A minibinder against an OsmC family protein

The starting design is a 90-residue minibinder that lays its first strand along an exposed strand of its target, a bacterial OsmC family protein. All structures and binding effects described here come from computation, and none has been measured.

Target sequence: MAGEDLVVNRVQSSSTTTPGRAINHVRDHQLVIDEPTHLGGPGEQITPAEAFLAGVSACGVLLVQGRARDTRVRLDRVEATIEGIRQRSDTSVFQRIEIRFLLAGPSHAEAIDLVDHYKRR

Starting binder sequence: NNNKPYVVQLVFEFVKDEKEAKEIKKDVEKLAKEVKKELEDDEDAVLRVVVVINPLPGGGFVVEVEANGTEKAVERLIRRVRRYLRRFRQ

Co-folded model of the target and the binder:
């Protein structure tokens, strides 16, 4: 709880012999990321933007599940769909991010509480 | 009916100045009222909308739209919001 209690996450990213393809190493895992074809990449693996968005949506799913477990709320299924919207003229920033949670099992009030927990992230 | 999936959709619209953020909030709240009126004859439709503006570190603002309710109700609102946001930026 002290201000010196830090969590550090490390990812190592490197180029590959395939133009527009990077490989990322995290512990014993790896993730290949491609630029899309319209930016000169192979377009066969997930893109940098998609990897970022996947982290955000997966965090949401996991936090909702954790809250449901902690509060003993019935949660049969949670799905999150995320979209990041950028102007083609400026792809360096997101103009808008949308995330939709679909929750099966909880009441309406319980569902609102589960997602509110995520929002306070 | 109580076992129907419930949808919570969050929209984060990033803008540079507070005047734009306030305009978006006002207009989205108006759209929410319109959609709620369109759905008043559908006893199965549930729609709640909350719009909040928060400043961002380093400048700028985010308009946070939370739409929650039944799937078709939320989708109707979000479709209107997306159309509005496209026009706002053009």
């Amino acid at each position: 709880m002290a201000g010196e209690d830090l969590v550090v996450n490390r990812v190592q990213s490197s180029s590959t012999t395939t133009p527009g393809r990077a490989i990322n190493h995290v512990r014993d895992h790896q993730l290949v990321i491609d630029e899309p074809t319209h930016l000169g990449g192979p377009g066969e693996q997930i893109t940098p933007a998609e990897a970022f968005l996947a982290g955000v949506s997966a965090c949401g799913v996991l936090l909702v599940q954790g809250r449901a477990r902690d509060t003993r709320v019935r949660l049969d299924r949670v799905e999150a769909t995320i979209e990041g919207i950028r102007q083609r003229s400026d792809t360096s920033v997101f103009q808008r991010i949308e995330i939709r949670f679909l929750l099966a099992g909880p009441s309406h009030a319980e569902a609102i509480d589960l997602v509110d927990h995520y929002k306070r992230r | 009916n109580n076992n129907k999936p419930y949808v919570v959709q969050l929209v984060f619209e990033f803008v540079k100045d507070e005047k734009e953020a306030k305009e978006i909030k006002k207009d989205v709240e108006k759209l929410a009222k319109e959609v709620k009126k369109e759905l008043e004859d559908d006893e199965d439709a549930v729609l709640r909308v909350v719009v909040v503006i928060n400043p961002l570190p380093g400048g700028g603002f985010v308009v946070e739209v939370e739409a929650n309710g039944t799937e078709k109700a939320v989708e109707r609102l979000i479709r209107r919001v997306r159309r509005y946001l496209r026009r706002f930026r053009q």

The two strands run antiparallel, with backbone hydrogen bonds joining binder Y6, V8, L10, F12 and F14 to target L103, F101, I99, I97 and Q95, respectively. On one face of this shared sheet, binder side chains meet the target helix that runs from H108 to K119. On the other, the binder's first strand and second helix meet the charged target residues R96, E98 and R100. Each design is made from, and compared with, the best one so far, called the reference. Mutations always refer to the binder.

The first design is Q9→F + L10→F + F12→W + R82→F. In the reference, Q9 hydrogen-bonds to target E98 and R100, L10 rests against Y118 and K119, F12 lies on I97, and R82 forms salt bridges with E83 and E98. Carrying these mutations, the binder is predicted to be impaired in binding. It no longer has a reliable placement on the target. Crowding by the large rings and loss of polar contacts are both plausible causes, but the four changes cannot be separated here.

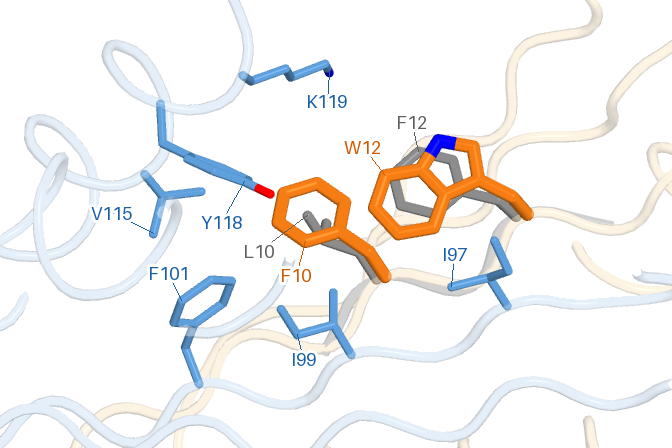
L10→F and F12→W near target I97, I99, Y118 and K119, with old side chains gray, new ones orange and target residues blue. Each close-up shows one of several predicted models, with close polar atoms joined by dashes; the discussion ignores those that don't recur across predictions.

The next design takes R82→F alone, replacing the arginine that reaches from the second helix to target E83 and E98. For binding to the target, this mutation is predicted to be detrimental. The position of the binder again becomes uncertain. Phenylalanine cannot pair with two carboxylates, so the lost salt bridges are a likely cause, and may also account for part of the previous result.

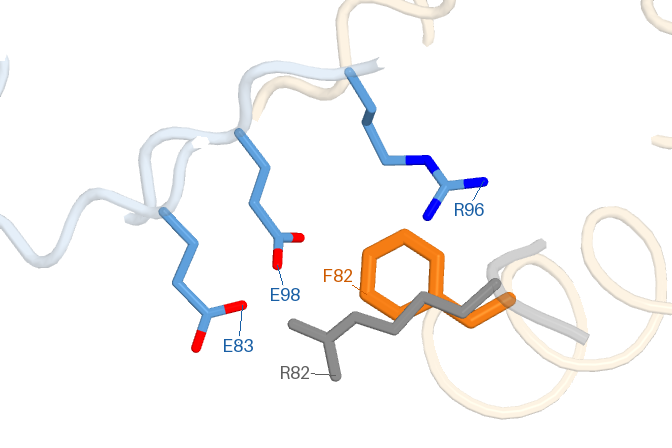
R82→F with target E83, R96 and E98.

R48→Y alters a residue of the binder's second strand that only grazes target I112. The change leaves computed affinity about where it was. The tyrosine finds no lasting contact, which suggests that this position contributes little directly. R48 is retained.

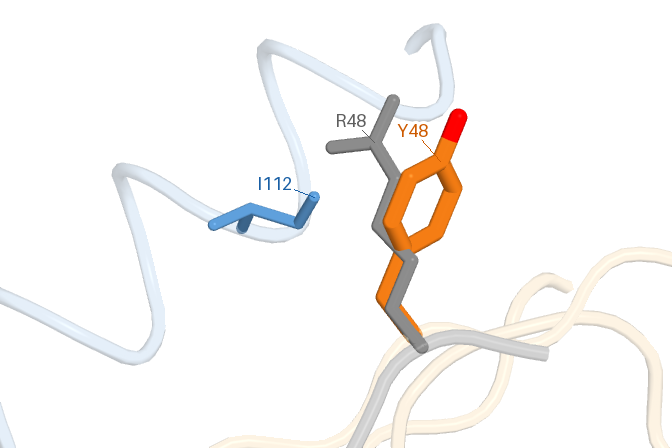
R48→Y with target I112.

V11→L lengthens a side chain that lies against target R96 and E98. This variant has a predicted affinity similar to that of the reference. Leucine touches the same two residues, so the extra carbon apparently fits without reaching anything new. The reference keeps V11.

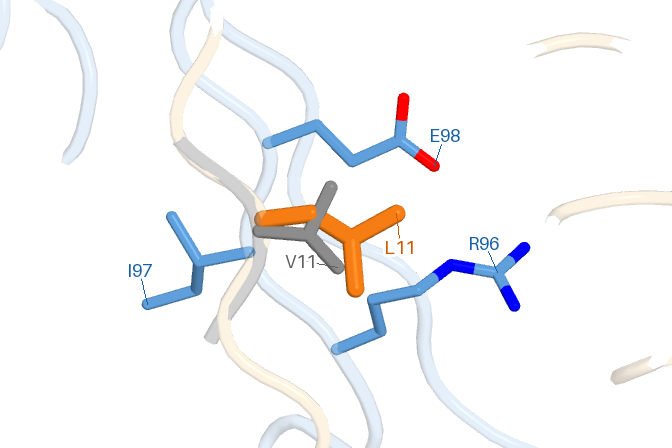
V11→L with target R96, I97 and E98.

F14→Y adds a hydroxyl to the ring that covers target Q95, R96 and I97 at the end of the paired strand. With this mutation, the binder is essentially unchanged in predicted binding. Tyrosine preserves the backbone bond to Q95 and the packing against Q95 and I97, though not against R96. Either ring seems adequate, and F14 stays.

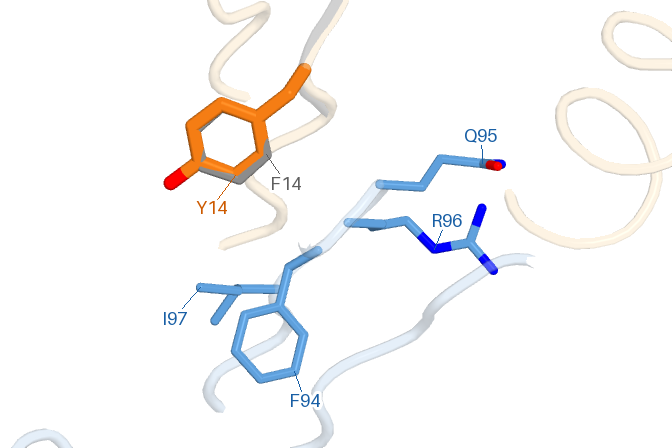
F14→Y with target F94, Q95, R96 and I97.

F12→L replaces the aromatic residue that lies on target I97 and pairs with its backbone. For binding, the mutation is computed to be neutral. Leucine maintains both interactions, while binder R48 settles against target I112. A ring is apparently not required to cover I97, but leucine offers no gain and is not adopted.

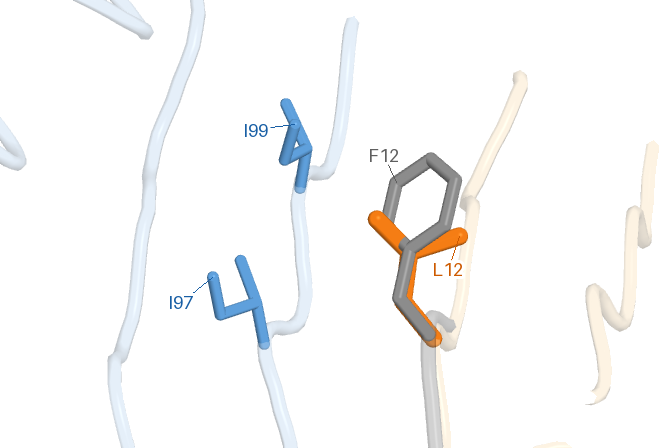
F12→L with target I97 and I99.

The next design is E13→L + R48→T + E75→M + L85→F. In the reference, E13 and E75 form salt bridges with target R96 and R100, respectively, L85 leans on R96, and R48 brushes I112. Together, these changes decrease the binder's predicted affinity. No dependable bound arrangement emerges. Removing the acidic partners of two target arginines is a reasonable explanation, although no single mutation can be blamed.

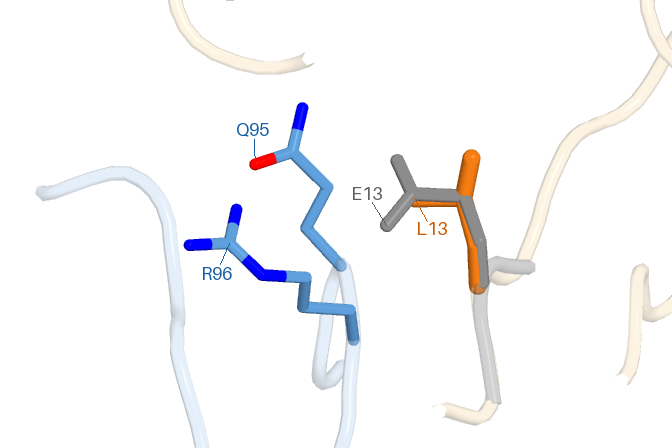
E13→L with target Q95 and R96.

L85→F is then examined by itself, putting a ring where leucine leans on target R96. The variant's modelled affinity is similar to that of the reference. Phenylalanine also rests on R96, and the design is set aside. This tolerance suggests that the previous loss came from the other mutations or from their combination.

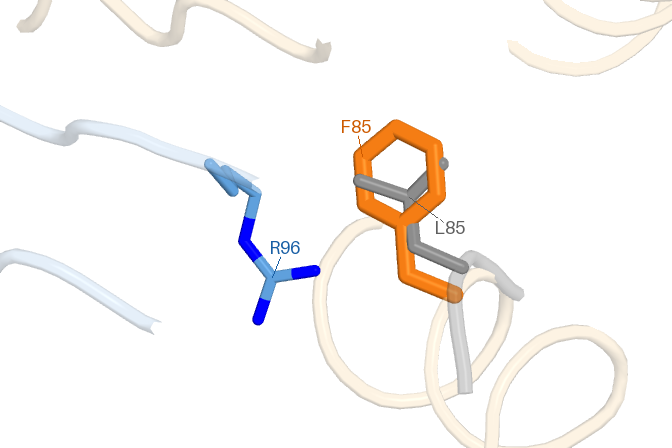
L85→F with target R96.

R89→Q removes a positive charge near the binder's C-terminus, where the arginine lies against target Q95. Carrying it, the binder is expected to bind much as the reference does. Glutamine makes only glancing contacts with target I85, Q87, Q95 and R96. The packing of R89 therefore seems to matter little, and the reference stands.

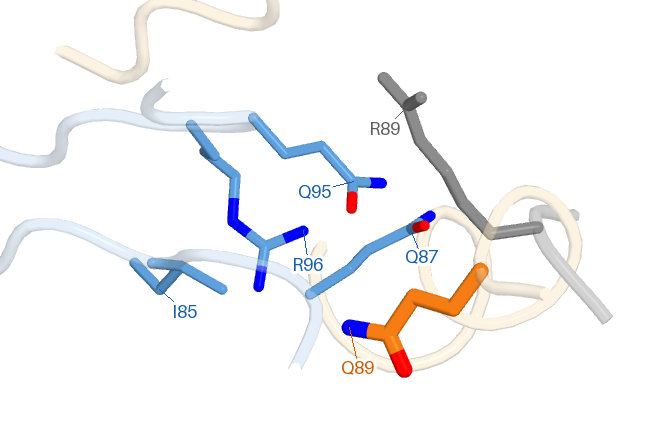
R89→Q with target I85, Q87, Q95 and R96.

P5→L changes the loop residue just before the first strand, which touches target L102. Its predicted effect on binding is neutral. Leucine moves over to target A104, and binder V7 takes up the contact with L102. Meanwhile, binder Y6 loses touch with target A111 and binder E75 loses its salt bridge to R100. Gains and losses may cancel, and P5 is kept.

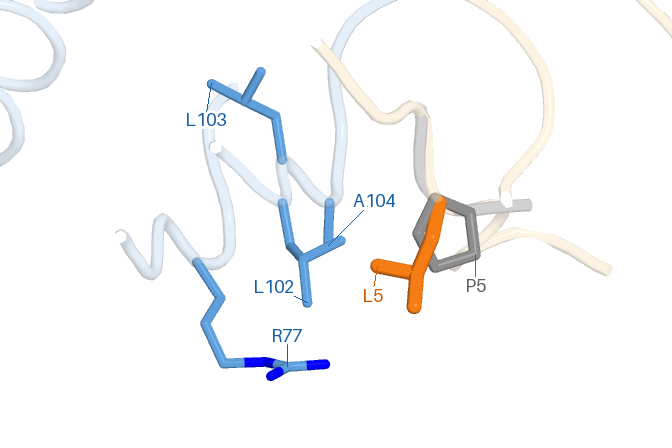
P5→L with target R77, L102, L103 and A104.

N68→Y enlarges a residue of the binder's third strand that sits against target I112. The change does not appreciably alter computed affinity. Tyrosine also lies on I112, and binder E66 adds packing against target K119. There seems to be room for a ring but no reward for it, so N68 remains.

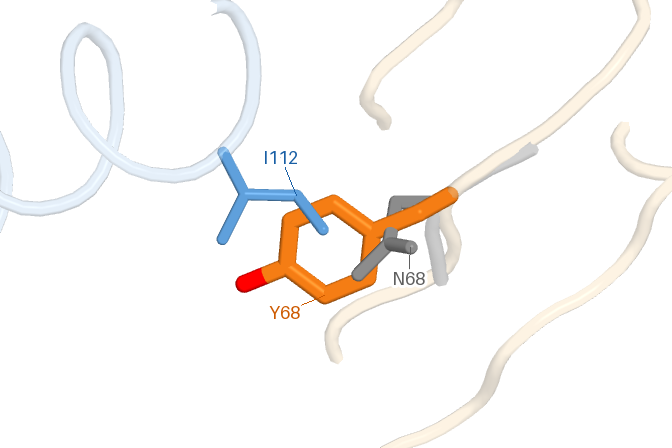
N68→Y with target I112.

Y6→I alters the residue that pairs with the backbone of target L103 and touches H108, A111 and I112 on the target helix. The variant has a higher predicted affinity than the reference. Isoleucine keeps the backbone pairing and the contacts with H108 and A111, but gives up I112, and binder N68 gains a hydrogen bond to H108. A compact, β-branched side chain suits a strand and may let the helix settle closer to N68. This design becomes the reference.

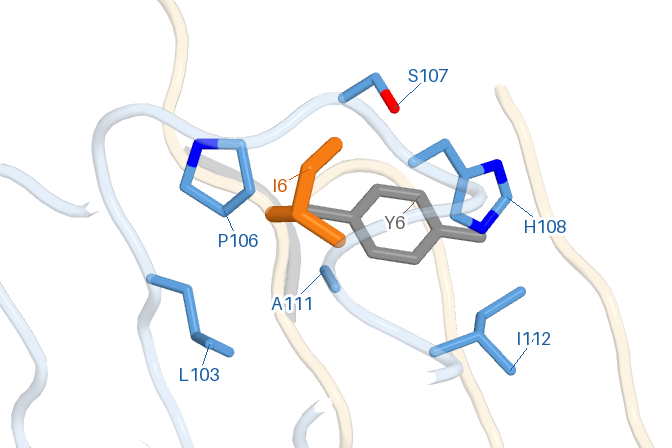
Y6→I with target L103, H108, A111 and I112.

N68→H replaces the asparagine that now hydrogen-bonds to target H108 while touching I112. With this mutation, the binder is impaired in predicted binding. Histidine keeps both interactions and also presses against H108. Elsewhere, binder L10 loses contact with target K119, which gains a salt bridge to binder E64. These contacts do not clearly explain the decline, and size alone is doubtful because tyrosine was tolerated in the earlier reference. N68 is retained.

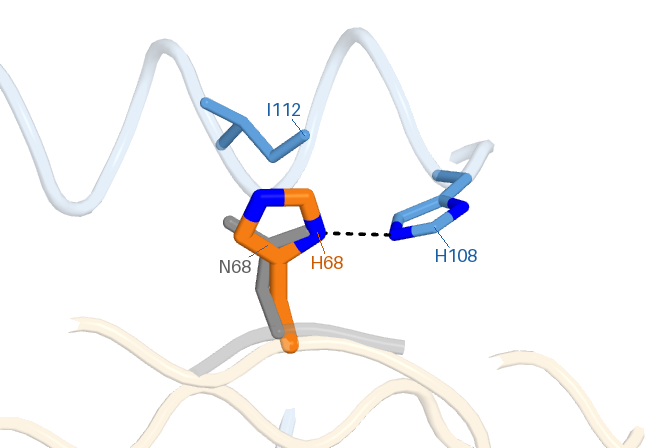
N68→H with target H108 and I112.

V8→S puts a small polar residue in the middle of the paired strand, where valine bonds to the backbone of target F101 and touches V115. For binding, this is predicted to be detrimental. Serine preserves both contacts, but its neighbors rearrange. Binder L10 shifts from target K119 to V115, and the bond between binder N68 and target H108 disappears. New links from binder Q9 to E98 and binder E64 to K119 do not appear to compensate. A hydroxyl probably suits this nonpolar site poorly, and V8 stays.

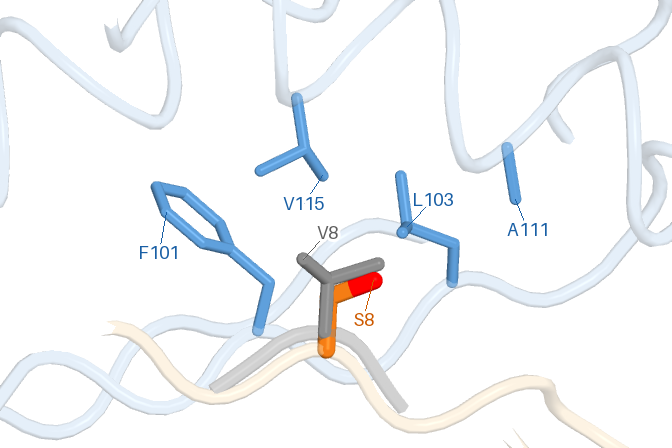
V8→S with target F101, L103, A111 and V115.

E75→D shortens an acidic residue on the second helix. The glutamate paired with target R100 in the starting design but has no stable contact in the present reference. The change increases the binder's predicted affinity. Aspartate forms a salt bridge with R100, as does binder E71, one helical turn away. The shorter side chain may hold its charge where both acids can share the arginine. This design is the new reference.

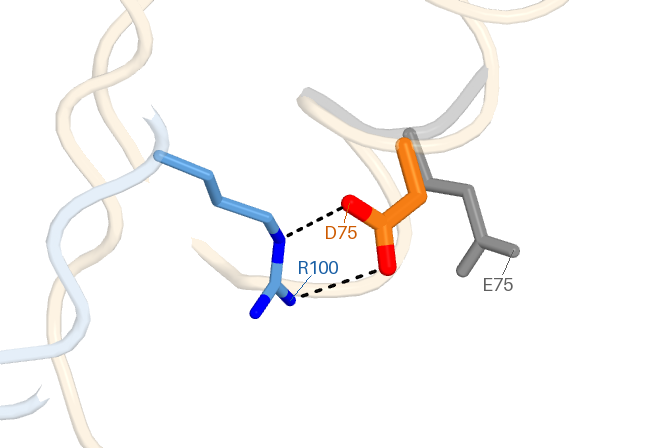
E75→D with target R100.

D75→R reverses the charge of the residue now paired with target R100. This variant's computed affinity is lower than that of the reference. The new arginine places a positive charge beside R100, and the salt bridge from binder E71 is lost as well. Repulsion is the likely cause, and D75 is kept.

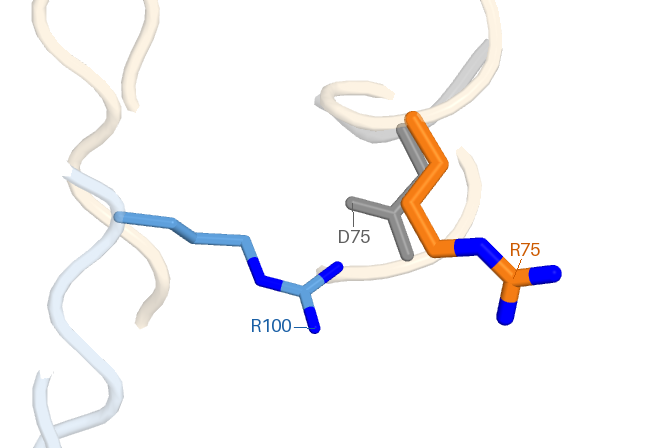
D75→R with target R100.

Q9→H alters a first-strand residue that, in the current reference, lies against target R100 without its original hydrogen bonds. Carrying Q9→H, the binder is improved in predicted binding. Histidine stays against R100 and restores a hydrogen bond to target E98. Its fairly rigid, polar ring seems well suited to lying along an arginine while bonding to a carboxylate. The mutation joins the reference.

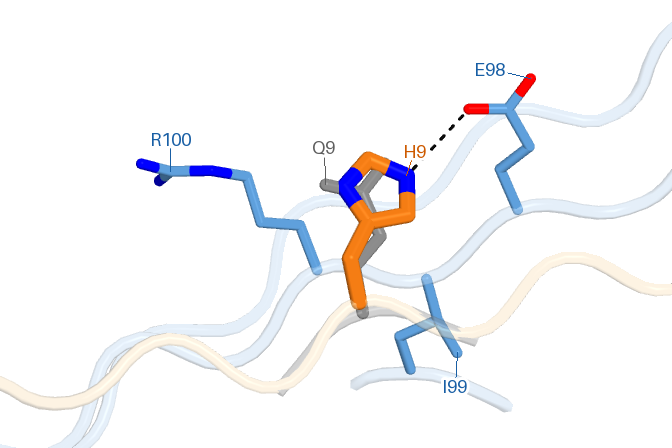
Q9→H with target E98, I99 and R100.

The next design is F12→Y + D17→T + V46→I + R48→G. In the reference, F12 pairs with and lies on target I97, D17 has no persistent contact, and V46 and R48 only skim H108 and I112, respectively. For binding, the combination is predicted to be beneficial. Y12 keeps the interactions with I97, I46 rests firmly on H108, and T17 and G48 have no regular partner. Binder V8 also reaches target A111, and binder L10 regains Y118. Closer packing along the target helix may explain the gain, though no one mutation can be credited. All four are carried forward.

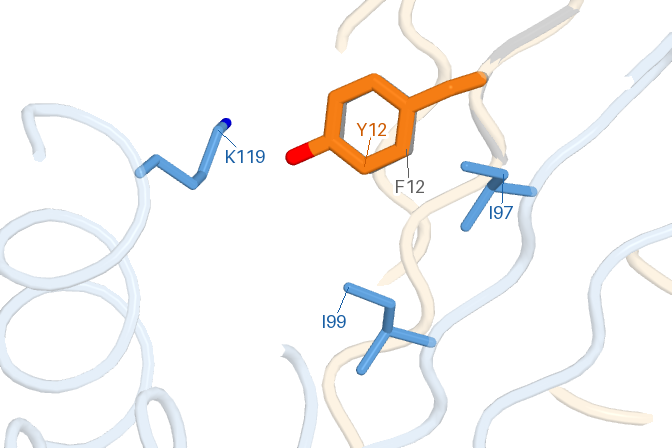
F12→Y with target I97, I99 and K119.

G69→E adds an acidic side chain on the third strand, where glycine makes only faint contact with target H108. The change decreases the binder's modelled affinity. Glutamate lies against H108 and hydrogen-bonds to it, and binder H9 gains a bond to target R100. However, binder I46 and N68 lose their contacts with H108, and binder V8 loses A111. The new side chain appears to displace better interactions than it supplies, so G69 is retained.

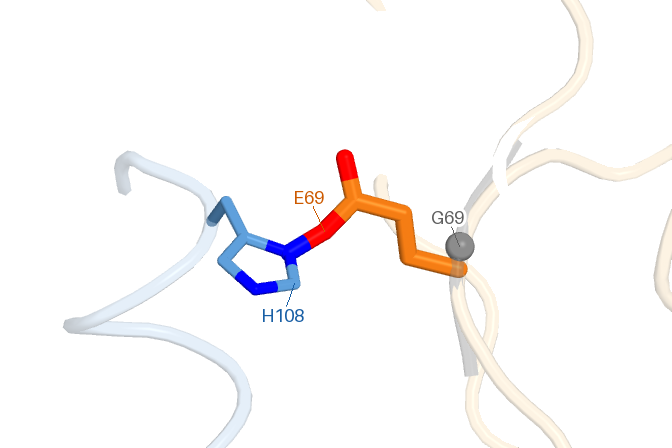
G69→E with target H108.

The best design overall thus carries Y6→I + Q9→H + F12→Y + D17→T + V46→I + R48→G + E75→D. It is predicted to bind far better than the starting design, and its interface is modelled with confidence.

Final binder sequence: NNNKPIVVHLVYEFVKTEKEAKEIKKDVEKLAKEVKKELEDDEDAILGVVVVINPLPGGGFVVEVEANGTEKAVDRLIRRVRRYLRRFRQ

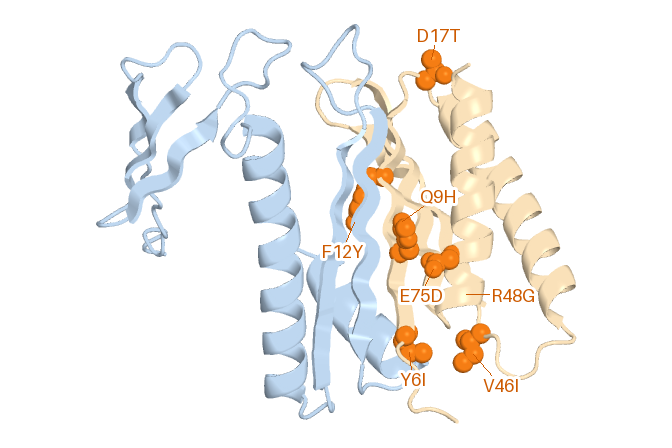
The final complex, with the target pale blue, the binder pale orange and side chains that differ from the start as orange spheres.

For this target, the predictions favor a binder strand that pairs, through positions 6 to 14, with the target backbone from L103 to Q95. On the face toward the target helix, they favor nonpolar packing: isoleucine at 6 against H108 and A111, valine at 8 against A111 and V115, and leucine at 10 against Y118 and K119. Position 12 covers I97 with either leucine or an aromatic ring. Around target H108, the favored arrangement has isoleucine at 46, asparagine at 68 and glycine at 69.

On the other face, the predictions favor complementary charges and hydrogen bonds. Binder R82 pairs with target E83 and E98, H9 bonds to E98, E71 and D75 share R100, and E13 pairs with R96, although E13 is never tested alone. The single substitutions tried at 5, 11, 14, 48, 85 and 89 make little computed difference. The changes to avoid are replacing the charged R82 with a nonpolar ring, placing a positive charge beside target R100, putting serine in the nonpolar site at 8, and introducing histidine at 68 or glutamate at 69, where added contact with H108 comes with weaker predicted binding.